Client: The target is a DinB superfamily protein: MAFLSWDENHPEPTEYNDYYGGYISLVTEPNVIQMLIQQGQKVHTYLQRLSPEQADYRYAEGKWSVREMIGHLIDTERIMAYRALSIARGERQSLPGYDQDAYVEHAGFGDRSLKSLSTEYDAQRNANVSLFNSFSDEQTRRTGTANDAALSVRAVVHIIAGHERHHLNILREKYGIETGSV

The starting design is a 66-residue minibinder: DENREKSAELIVLLLEKVRRAIERGDRALAEKALRVYERNLKRYEAGDVDDDQSVHGAALFLGAAR

In silico complex, binder last:
């Protein structure tokens, strides 16, 4: 009920740069907020079952550990949620891009407990679901600029969901980690 | 092979982003884009073209590159 403004609210291709298309196309659910809630519950369950050995696993030299990949999901959602907020609030300045590899390099995720990461992940997801449900239908279609490219609020929210699914697929396929049906 | 071709395309686009940033005098963006370009070029030369970091990272950075 609270999510009705997000029913069948998929962004048009003109609302985002083509390179986000791979993430947005992974959102097959008709309501992206419902997807964020359900996928978030699955990630929460996954984090409760993850052993420390699994969390520190890297499938090849130079690749992130599972712990670092979870940290990357948290960081990306935070950056994208800031963009959704700013655009919905009428910000007209171009929002900065970020270097995700540099963020993981400096974050020290290897020193964070899984409990600490799970707490941050859950708190952020709950806050963002509340924020996105506060947007009017007009605000979800509002377009701003991030890293000098046009981007709508609803496109950003779809990127959060699809980007997370992309990495959950990688965890299953390359790290051998059961992440459910996401 | 498909990932290698995609990575090569993204590397060209990263270089273009550096050039445009220089042309408009945006030093901070130029330095950031150059750092991302060099990292991805090194990955490409080493055969690291998978889509969980190399292709993904370049695509995510370039998602605003128009």
């Amino acid at each position: 009920m609270a999510f009705l403004s997000w029913d069948e609210n998929h962004p048009e291709p003109t609302e985002y740069n083509d390179y986000y298309g791979g993430y947005i196309s992974l959102v097959t659910e008709p309501n992206v907020i419902q997807m964020l809630i359900q996928q978030g519950q699955k990630v929460h369950t996954y984090l409760q079952r993850l052993s420390p050995e699994q969390a520190d696993y890297r499938y090849a030299e130079g690749k992130w550990s599972v712990r670092e990949m979870i940290g990357h999901l948290i960081d990306t959602e935070r950056i994208m949620a800031y963009r959704a907020l700013s655009i919905a609030r009428g910000e007209r300045q171009s929002l900065p891009g970020y270097d995700q590899d540099a963020y993981v390099e400096h974050a020290g995720f290897g020193d964070r407990s899984l409990k600490s990461l799970s707490t941050e992940y859950d708190a952020q997801r709950n806050a963002n679901v509340s924020l996105f449900n506060s947007f009017s239908d007009e605000q979800t279609r509002r377009t701003g600029t991030a890293n000098d490219a046009a981007l709508s609020v609803r496109a950003v929210v779809h990127i959060i969901a699809g980007h997370e699914r992309h990495h959950l697929n990688i965890l299953r396929e390359k790290y051998g980690i059961e992440t459910g049906s996401v | 092979d498909e990932n290698r071709e995609k990575s090569a395309e993204l590397i060209v686009l990263l270089l273009e982003k550096v050039r445009r940033a220089i042309e408009r005098g945006d030093r901070a963006l130029a330095e950031k884009a150059l750092r991302v370009y060099e990292r991805n070029l090194k990955r490409y030369e080493a055969g690291d073209v998978d889509d969980d970091q190399s292709v993904h990272g370049a695509a995510l950075f370039l998602g605003a590159a128009r």

Where do they meet?

Consultant: The target offers a cluster of histidines (His72, His163, His166, His167), exposed tyrosines (Tyr19, Tyr20, Tyr23, Tyr98), acidic residues (Asp99, Asp101, Asp148) and a loop bearing Lys63 and Trp64. The binder faces them with three helices and the loop before its third. Every structure and effect here comes from a computed assessment of the interface, with nothing measured.

Client: What happens with K32Q and H56E together?

Consultant: The predicted effect is positive, and both are kept. On the binder's third helix, Glu56 retains the histidine's hydrogen bonds to target Tyr23, His72, His163 and His167 and adds one to Gln100. On the second, Gln32 loses the lysine's bond to the target's Gly97 backbone. A carboxylate plausibly suits so many hydrogen-bond donors, but the trial cannot separate the edits.

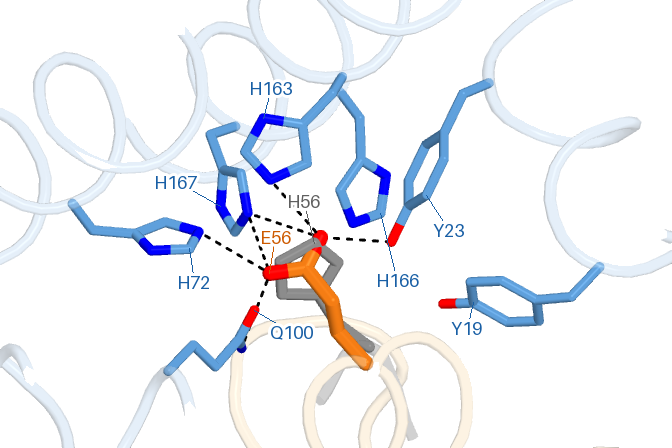
H56E is shown near target Tyr23, His72, His163 and His167, with the old side chain gray, the new one orange and target residues blue. Dashes in these pictures mark polar contacts in a single prediction; the text follows the consensus of the predictions, so the two can differ.

Client: And V36K with E56Y?

Consultant: Their predicted effect is strongly negative. Binder Val36 had rested against target Asp99, and Glu56 among the histidines; now the binder cannot be placed reliably. Tyrosine may be too bulky for the cluster, though the lysine could also be responsible.

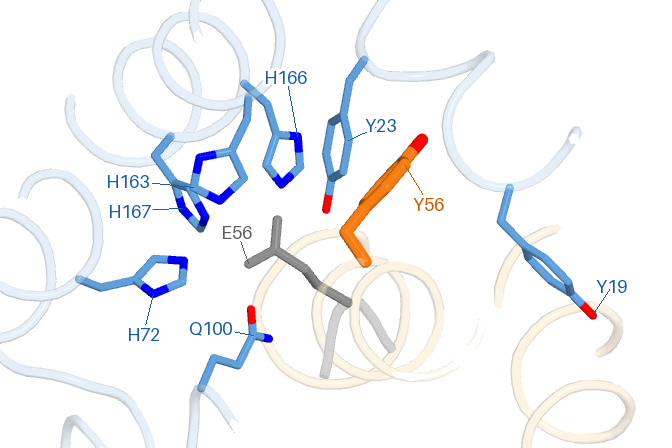
E56Y is shown with target Tyr23, His72, His163 and His167.

Client: What does A59I do?

Consultant: It has a positive predicted effect and joins the best design so far. Alanine on the third helix touched only target Tyr19, while isoleucine reaches Tyr20 too, and binder Leu10 and Leu13 regain contact with Tyr19. A branched hydrocarbon probably covers these rings better.

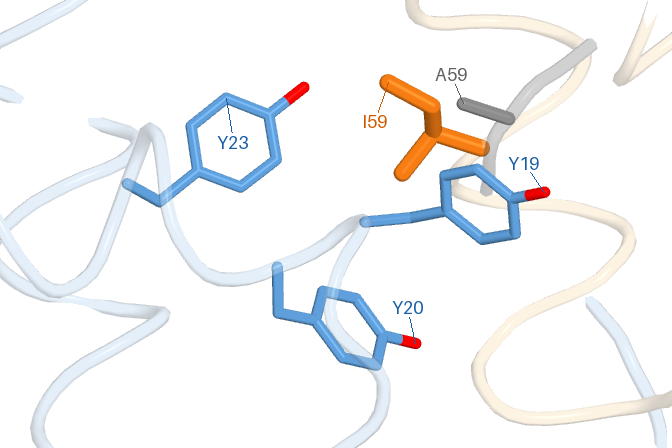
A59I is shown beside target Tyr19, Tyr20 and Tyr23.

Client: How about Q53N?

Consultant: The predicted effect is negative, so Gln53 stays. From the binder's loop it lay against target Lys63 and Trp64 and hydrogen-bonded to the backbone of Gly62 and Trp64. Asparagine still touches Trp64 but loses both bonds, apparently because its amide sits one carbon too short.

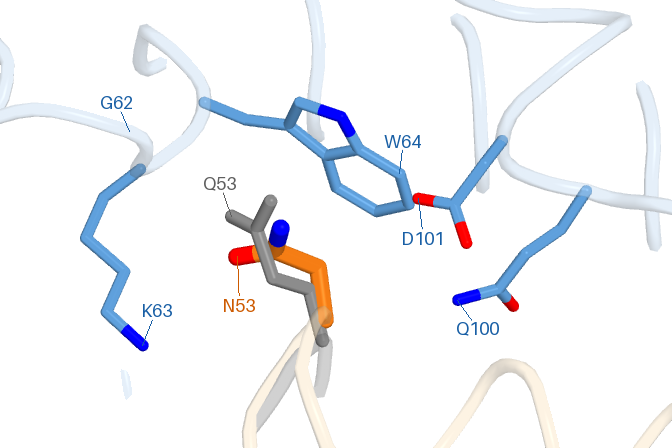
Q53N is shown with target Gly62, Lys63, Trp64 and Gln100.

Client: What comes of E9M, D50W and I59W?

Consultant: A large negative predicted effect, with no dependable placement of the binder. Its first-helix Glu9 and loop Asp50 only grazed the target, whereas Ile59 sat against Tyr19 and Tyr20. Tryptophan might crowd those rings, but any of the three could be at fault.

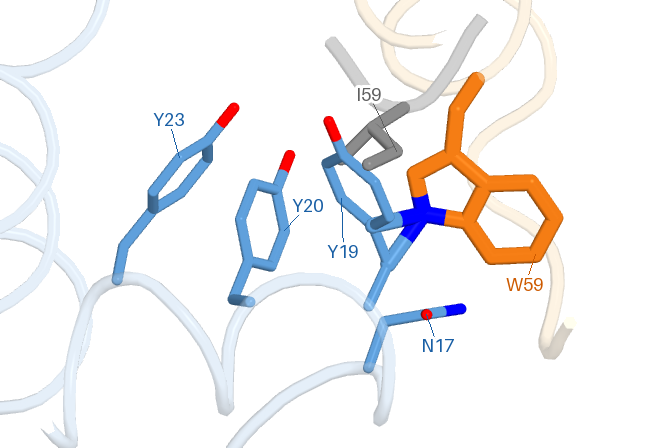
I59W is shown near target Asn17, Tyr19, Tyr20 and Tyr23.

Client: Suppose we combine E38L, E56L and L60F?

Consultant: The predicted effect is negative. Binder position 38 makes no lasting contact either way. Phe60 reaches well beyond the leucine it replaces, meeting target Tyr20, Thr76, Met80 and His163, among others. Leu56, however, merely brushes Tyr23, and the lost glutamate hydrogen bonds may outweigh the added packing.

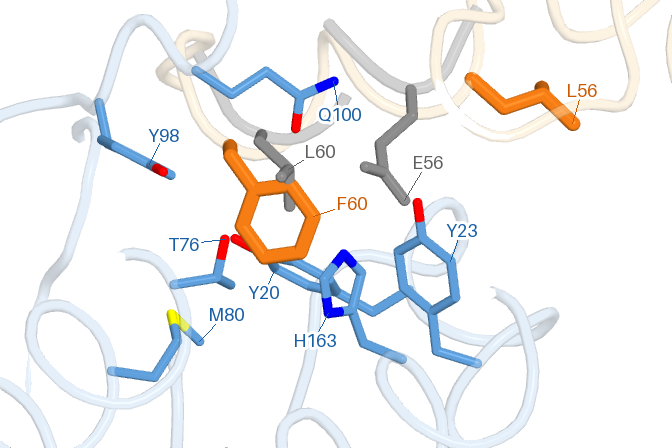
L60F and E56L are shown with target Tyr20, Tyr23, Met80, Tyr98 and His163.

Client: What about K17E with R39P?

Consultant: Here the predicted effect is sharply negative, and the binder's position becomes uncertain. Its first-helix Lys17 had hydrogen-bonded to target Asn147, and its second-helix Arg39 formed salt bridges with Asp99 and Asp101. Both positive charges go, and proline may also break the helix.

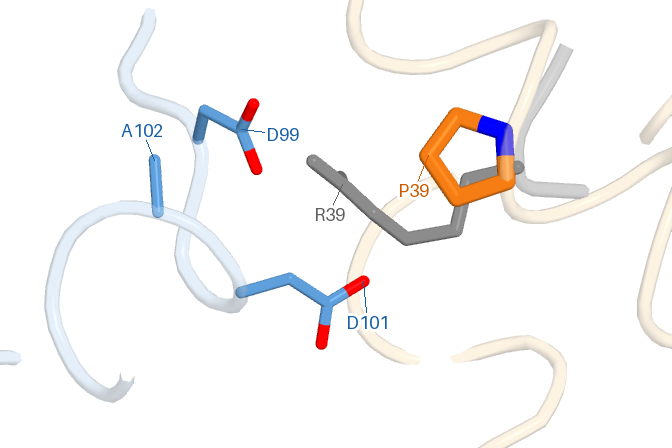
R39P is shown by target Asp99, Asp101 and Ala102.

Client: And V36I?

Consultant: The predicted effect is neutral, so Val36 remains. Both side chains lean on target Asp99, and the extra carbon seems to add little.

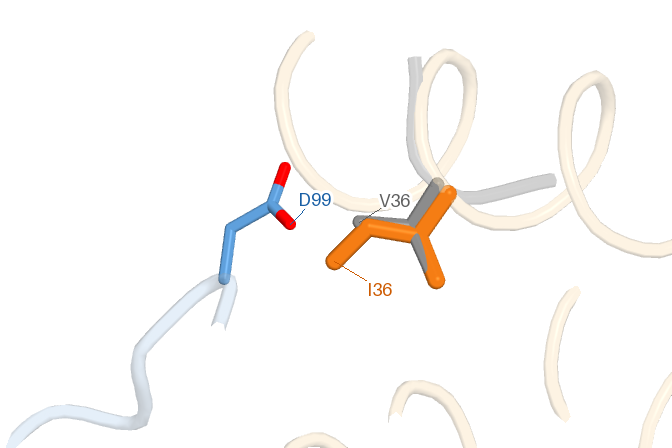
V36I is shown next to target Asp99.

Client: How does R39Y fare?

Consultant: Its predicted effect is strongly negative. Tyrosine still lies against target Asp101 but forms neither of the arginine's salt bridges. Since this edit stands alone, it suggests that the acidic patch needs a positive partner and that packing is no substitute.

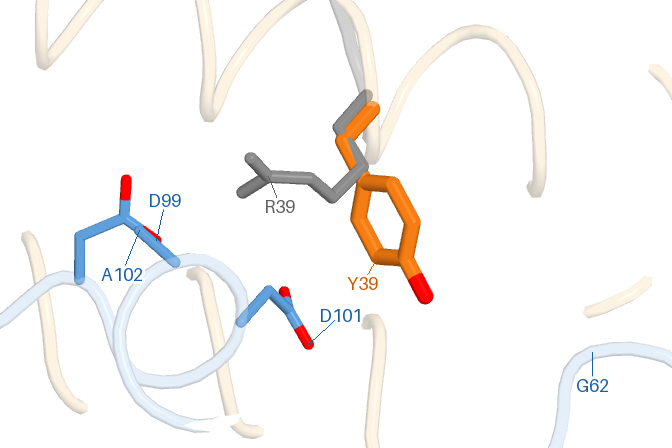
R39Y is shown with target Asp99, Asp101 and Ala102.

Client: What does E56L do by itself?

Consultant: It brings a large negative predicted effect. Leucine fits against target Tyr23, His72, Gln100, His163 and His167, but makes none of the glutamate's hydrogen bonds, likely leaving polar groups covered without partners. The loss was milder alongside E38L and L60F, so perhaps Phe60 compensated in part.

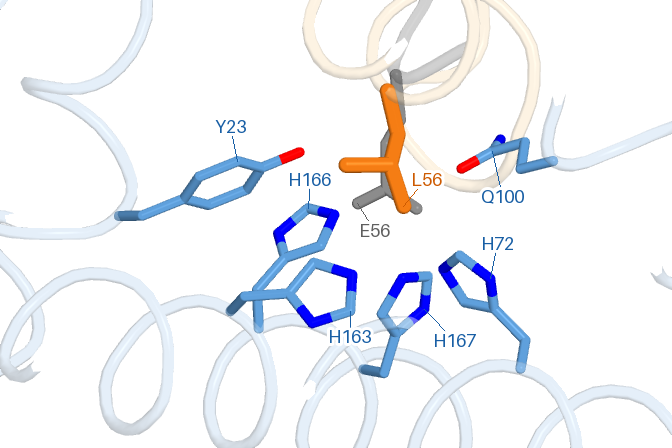
E56L is shown among target Tyr23, His72, Gln100, His163 and His167.

Client: And D52L?

Consultant: The predicted effect is negative. Asp52, in the binder's loop, hydrogen-bonded to target Tyr59 and paired with Lys63 and Lys174. Leucine gives these up to touch Tyr23 and His166, which seems a poor exchange beside two lysines.

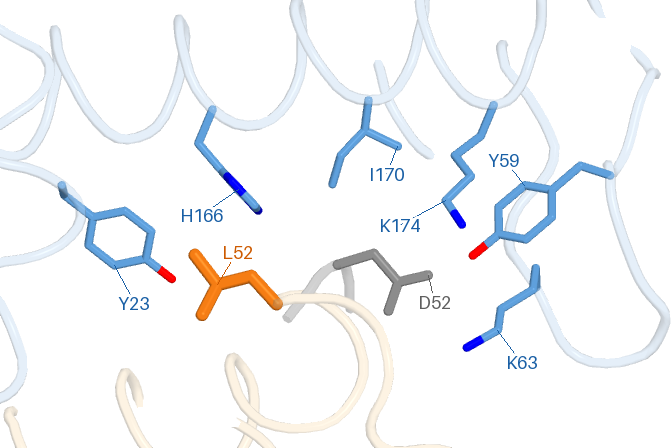
D52L is shown with target Tyr23, Tyr59, Lys63, His166 and Lys174.

Client: What happens with A64T?

Consultant: This edit has a positive predicted effect and is carried forward. At the end of the binder's third helix, alanine touched target Ala149. Threonine instead sits against Tyr98 and hydrogen-bonds to its backbone, so the hydroxyl may provide an anchor. Binder Arg20 also gains a salt bridge with target Asp148, and Gln32 a bond to the Gly97 backbone.

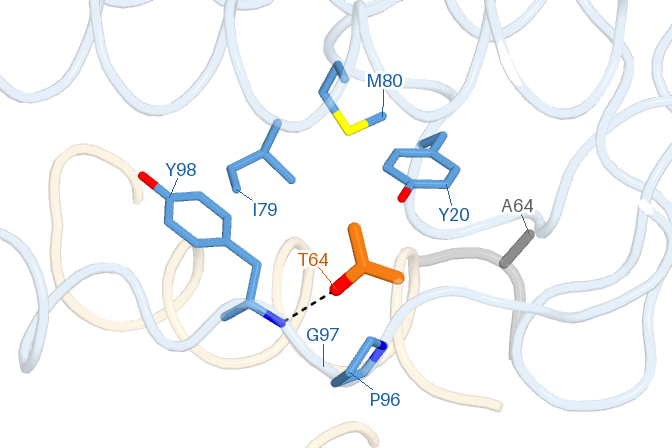
A64T is shown near target Pro96, Gly97 and Tyr98, with the old binder overlaid on the new pose.

Client: What about L10V with L62I?

Consultant: The predicted effect is heavily negative. Both binder leucines, on the first and third helices, lay against target Tyr19. Val10 no longer holds any contact, and Ile62 only skims Asn147, losing a backbone hydrogen bond to Tyr19 as well. Leucine's shape may suit that ring better, though neither edit is isolated.

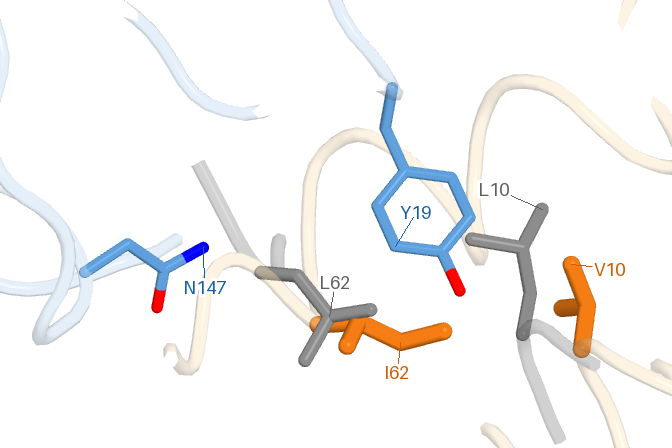
L62I and L10V are shown with target Tyr19 and Asn147.

Client: And S7A, N40A and V55I together?

Consultant: Their predicted effect is positive, and all three enter the best design so far. They sit one on each binder helix, and none has a persistent target contact before or after, so contacts do not explain the gain. Alanine favors helices, which might steady the fold.

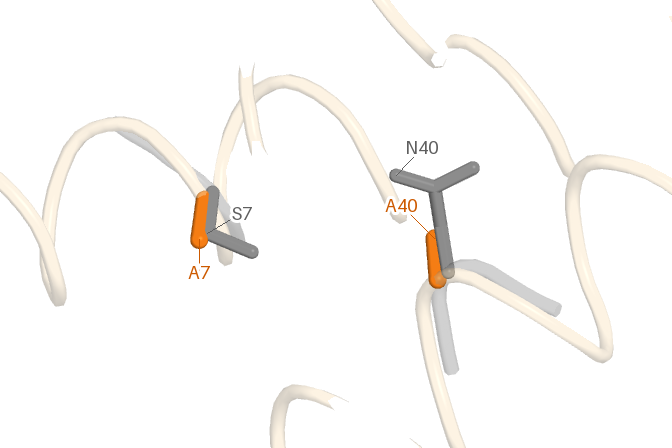
S7A and N40A are shown, with no target residue near enough to draw.

Client: What follows from I59E with G63Y?

Consultant: A negative predicted effect. On the third helix, Tyr63 adds packing against target Asn17, Tyr19, Tyr20 and Asn147. But Glu59 loses the isoleucine's contact with Tyr20, and binder Leu62 leaves Tyr19. Either a charge beside the rings or the bulk replacing glycine could be the cost.

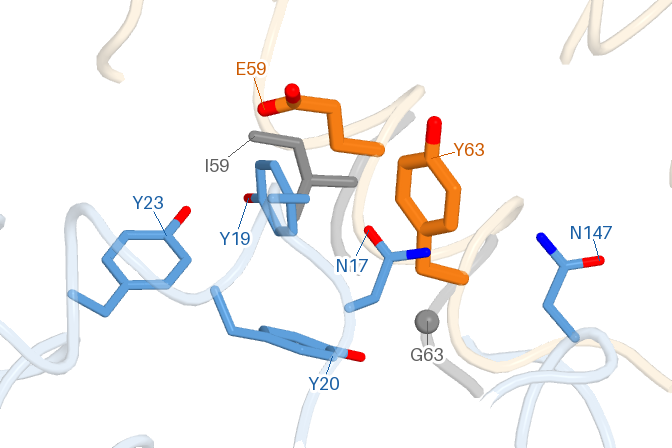
G63Y and I59E are shown with target Asn17, Tyr19, Tyr20 and Asn147.

Client: How do L10V, Q53Y and F61M fare?

Consultant: The predicted effect is negative, and large. Binder position 10 only grazes target Tyr19 either way. Tyr53 keeps the bond to Trp64 and reaches Met69 and His167, but loses a backbone bond to Gln100. Met61, on the third helix, gives up the phenylalanine's packing on Gly97 and Tyr98 and its backbone bond to Tyr98. That loss may matter, but the edits cannot be disentangled.

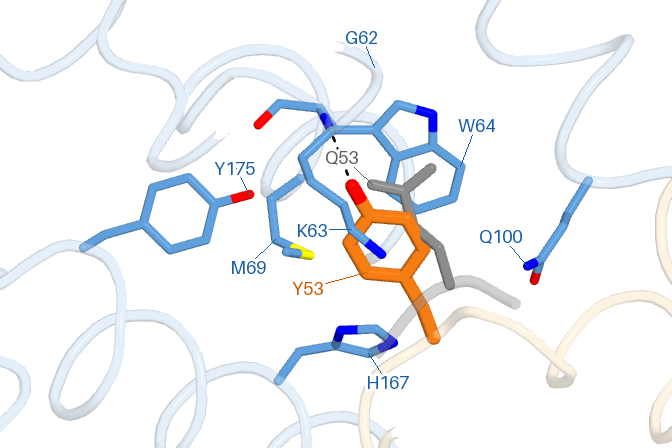
Q53Y is shown with target Lys63, Trp64, Met69 and His167.

Client: And E56H with T64A?

Consultant: Together they have a strongly negative predicted effect. His56 keeps the glutamate's hydrogen-bond partners and adds target Gln100, so missing contacts do not explain a loss there. Ala64 drops the threonine's links to target Arg83 and Tyr98, meeting Gly97 and Asn147 instead. That fits the earlier gain from threonine, although losing the charge at position 56 may contribute.

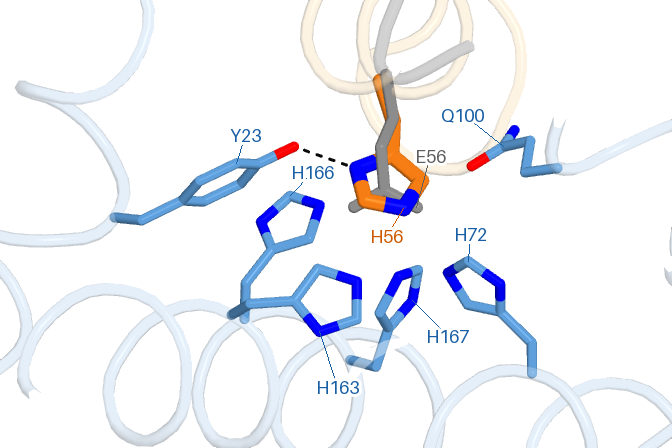
E56H is shown among target Tyr23, His72, Gln100, His163 and His167.

Client: Which design is best overall?

Consultant: The one carrying S7A, K32Q, N40A, V55I, H56E, A59I and A64T, whose predicted interface is confident and far better than the starting one: DENREKAAELIVLLLEKVRRAIERGDRALAEQALRVYERALKRYEAGDVDDDQSIEGAILFLGTAR

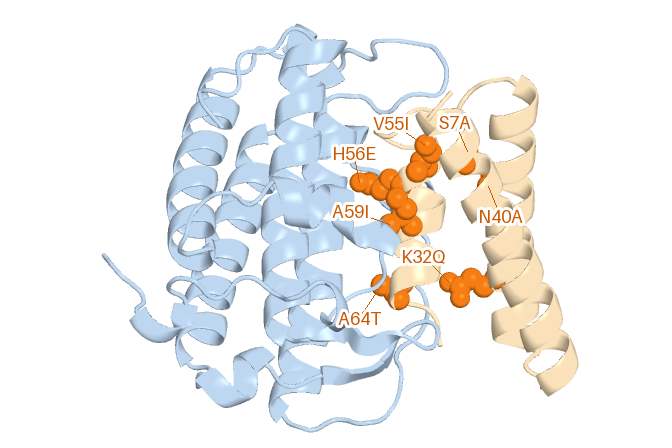
The final complex is shown with the target pale blue, the binder pale orange and side chains that differ from the start as orange spheres.

Client: So what does this target want from a binder?

Consultant: The predictions favor matched polar partners with compact packing around them. Binder position 56 needs to hydrogen-bond with the target's histidines and Tyr23, and the best designs use glutamate. Arg39 should face target Asp99 and Asp101, Asp52 should meet target Tyr59 and the nearby lysines, and Gln53 offers the reach for the backbone around target Trp64. Ile59 suits the target's Tyr19 and Tyr20, and Thr64 its Tyr98. Binder Leu10, Phe61 and Leu62 look worth keeping, though they change only in combinations.

The predictions disfavor leucine at 52 or 56, removing the charge at 39 and shortening the side chain at 53. Combinations adding bulky aromatics also fare poorly, even when they gain contacts, so avoid trading hydrogen bonds or salt bridges for extra packing.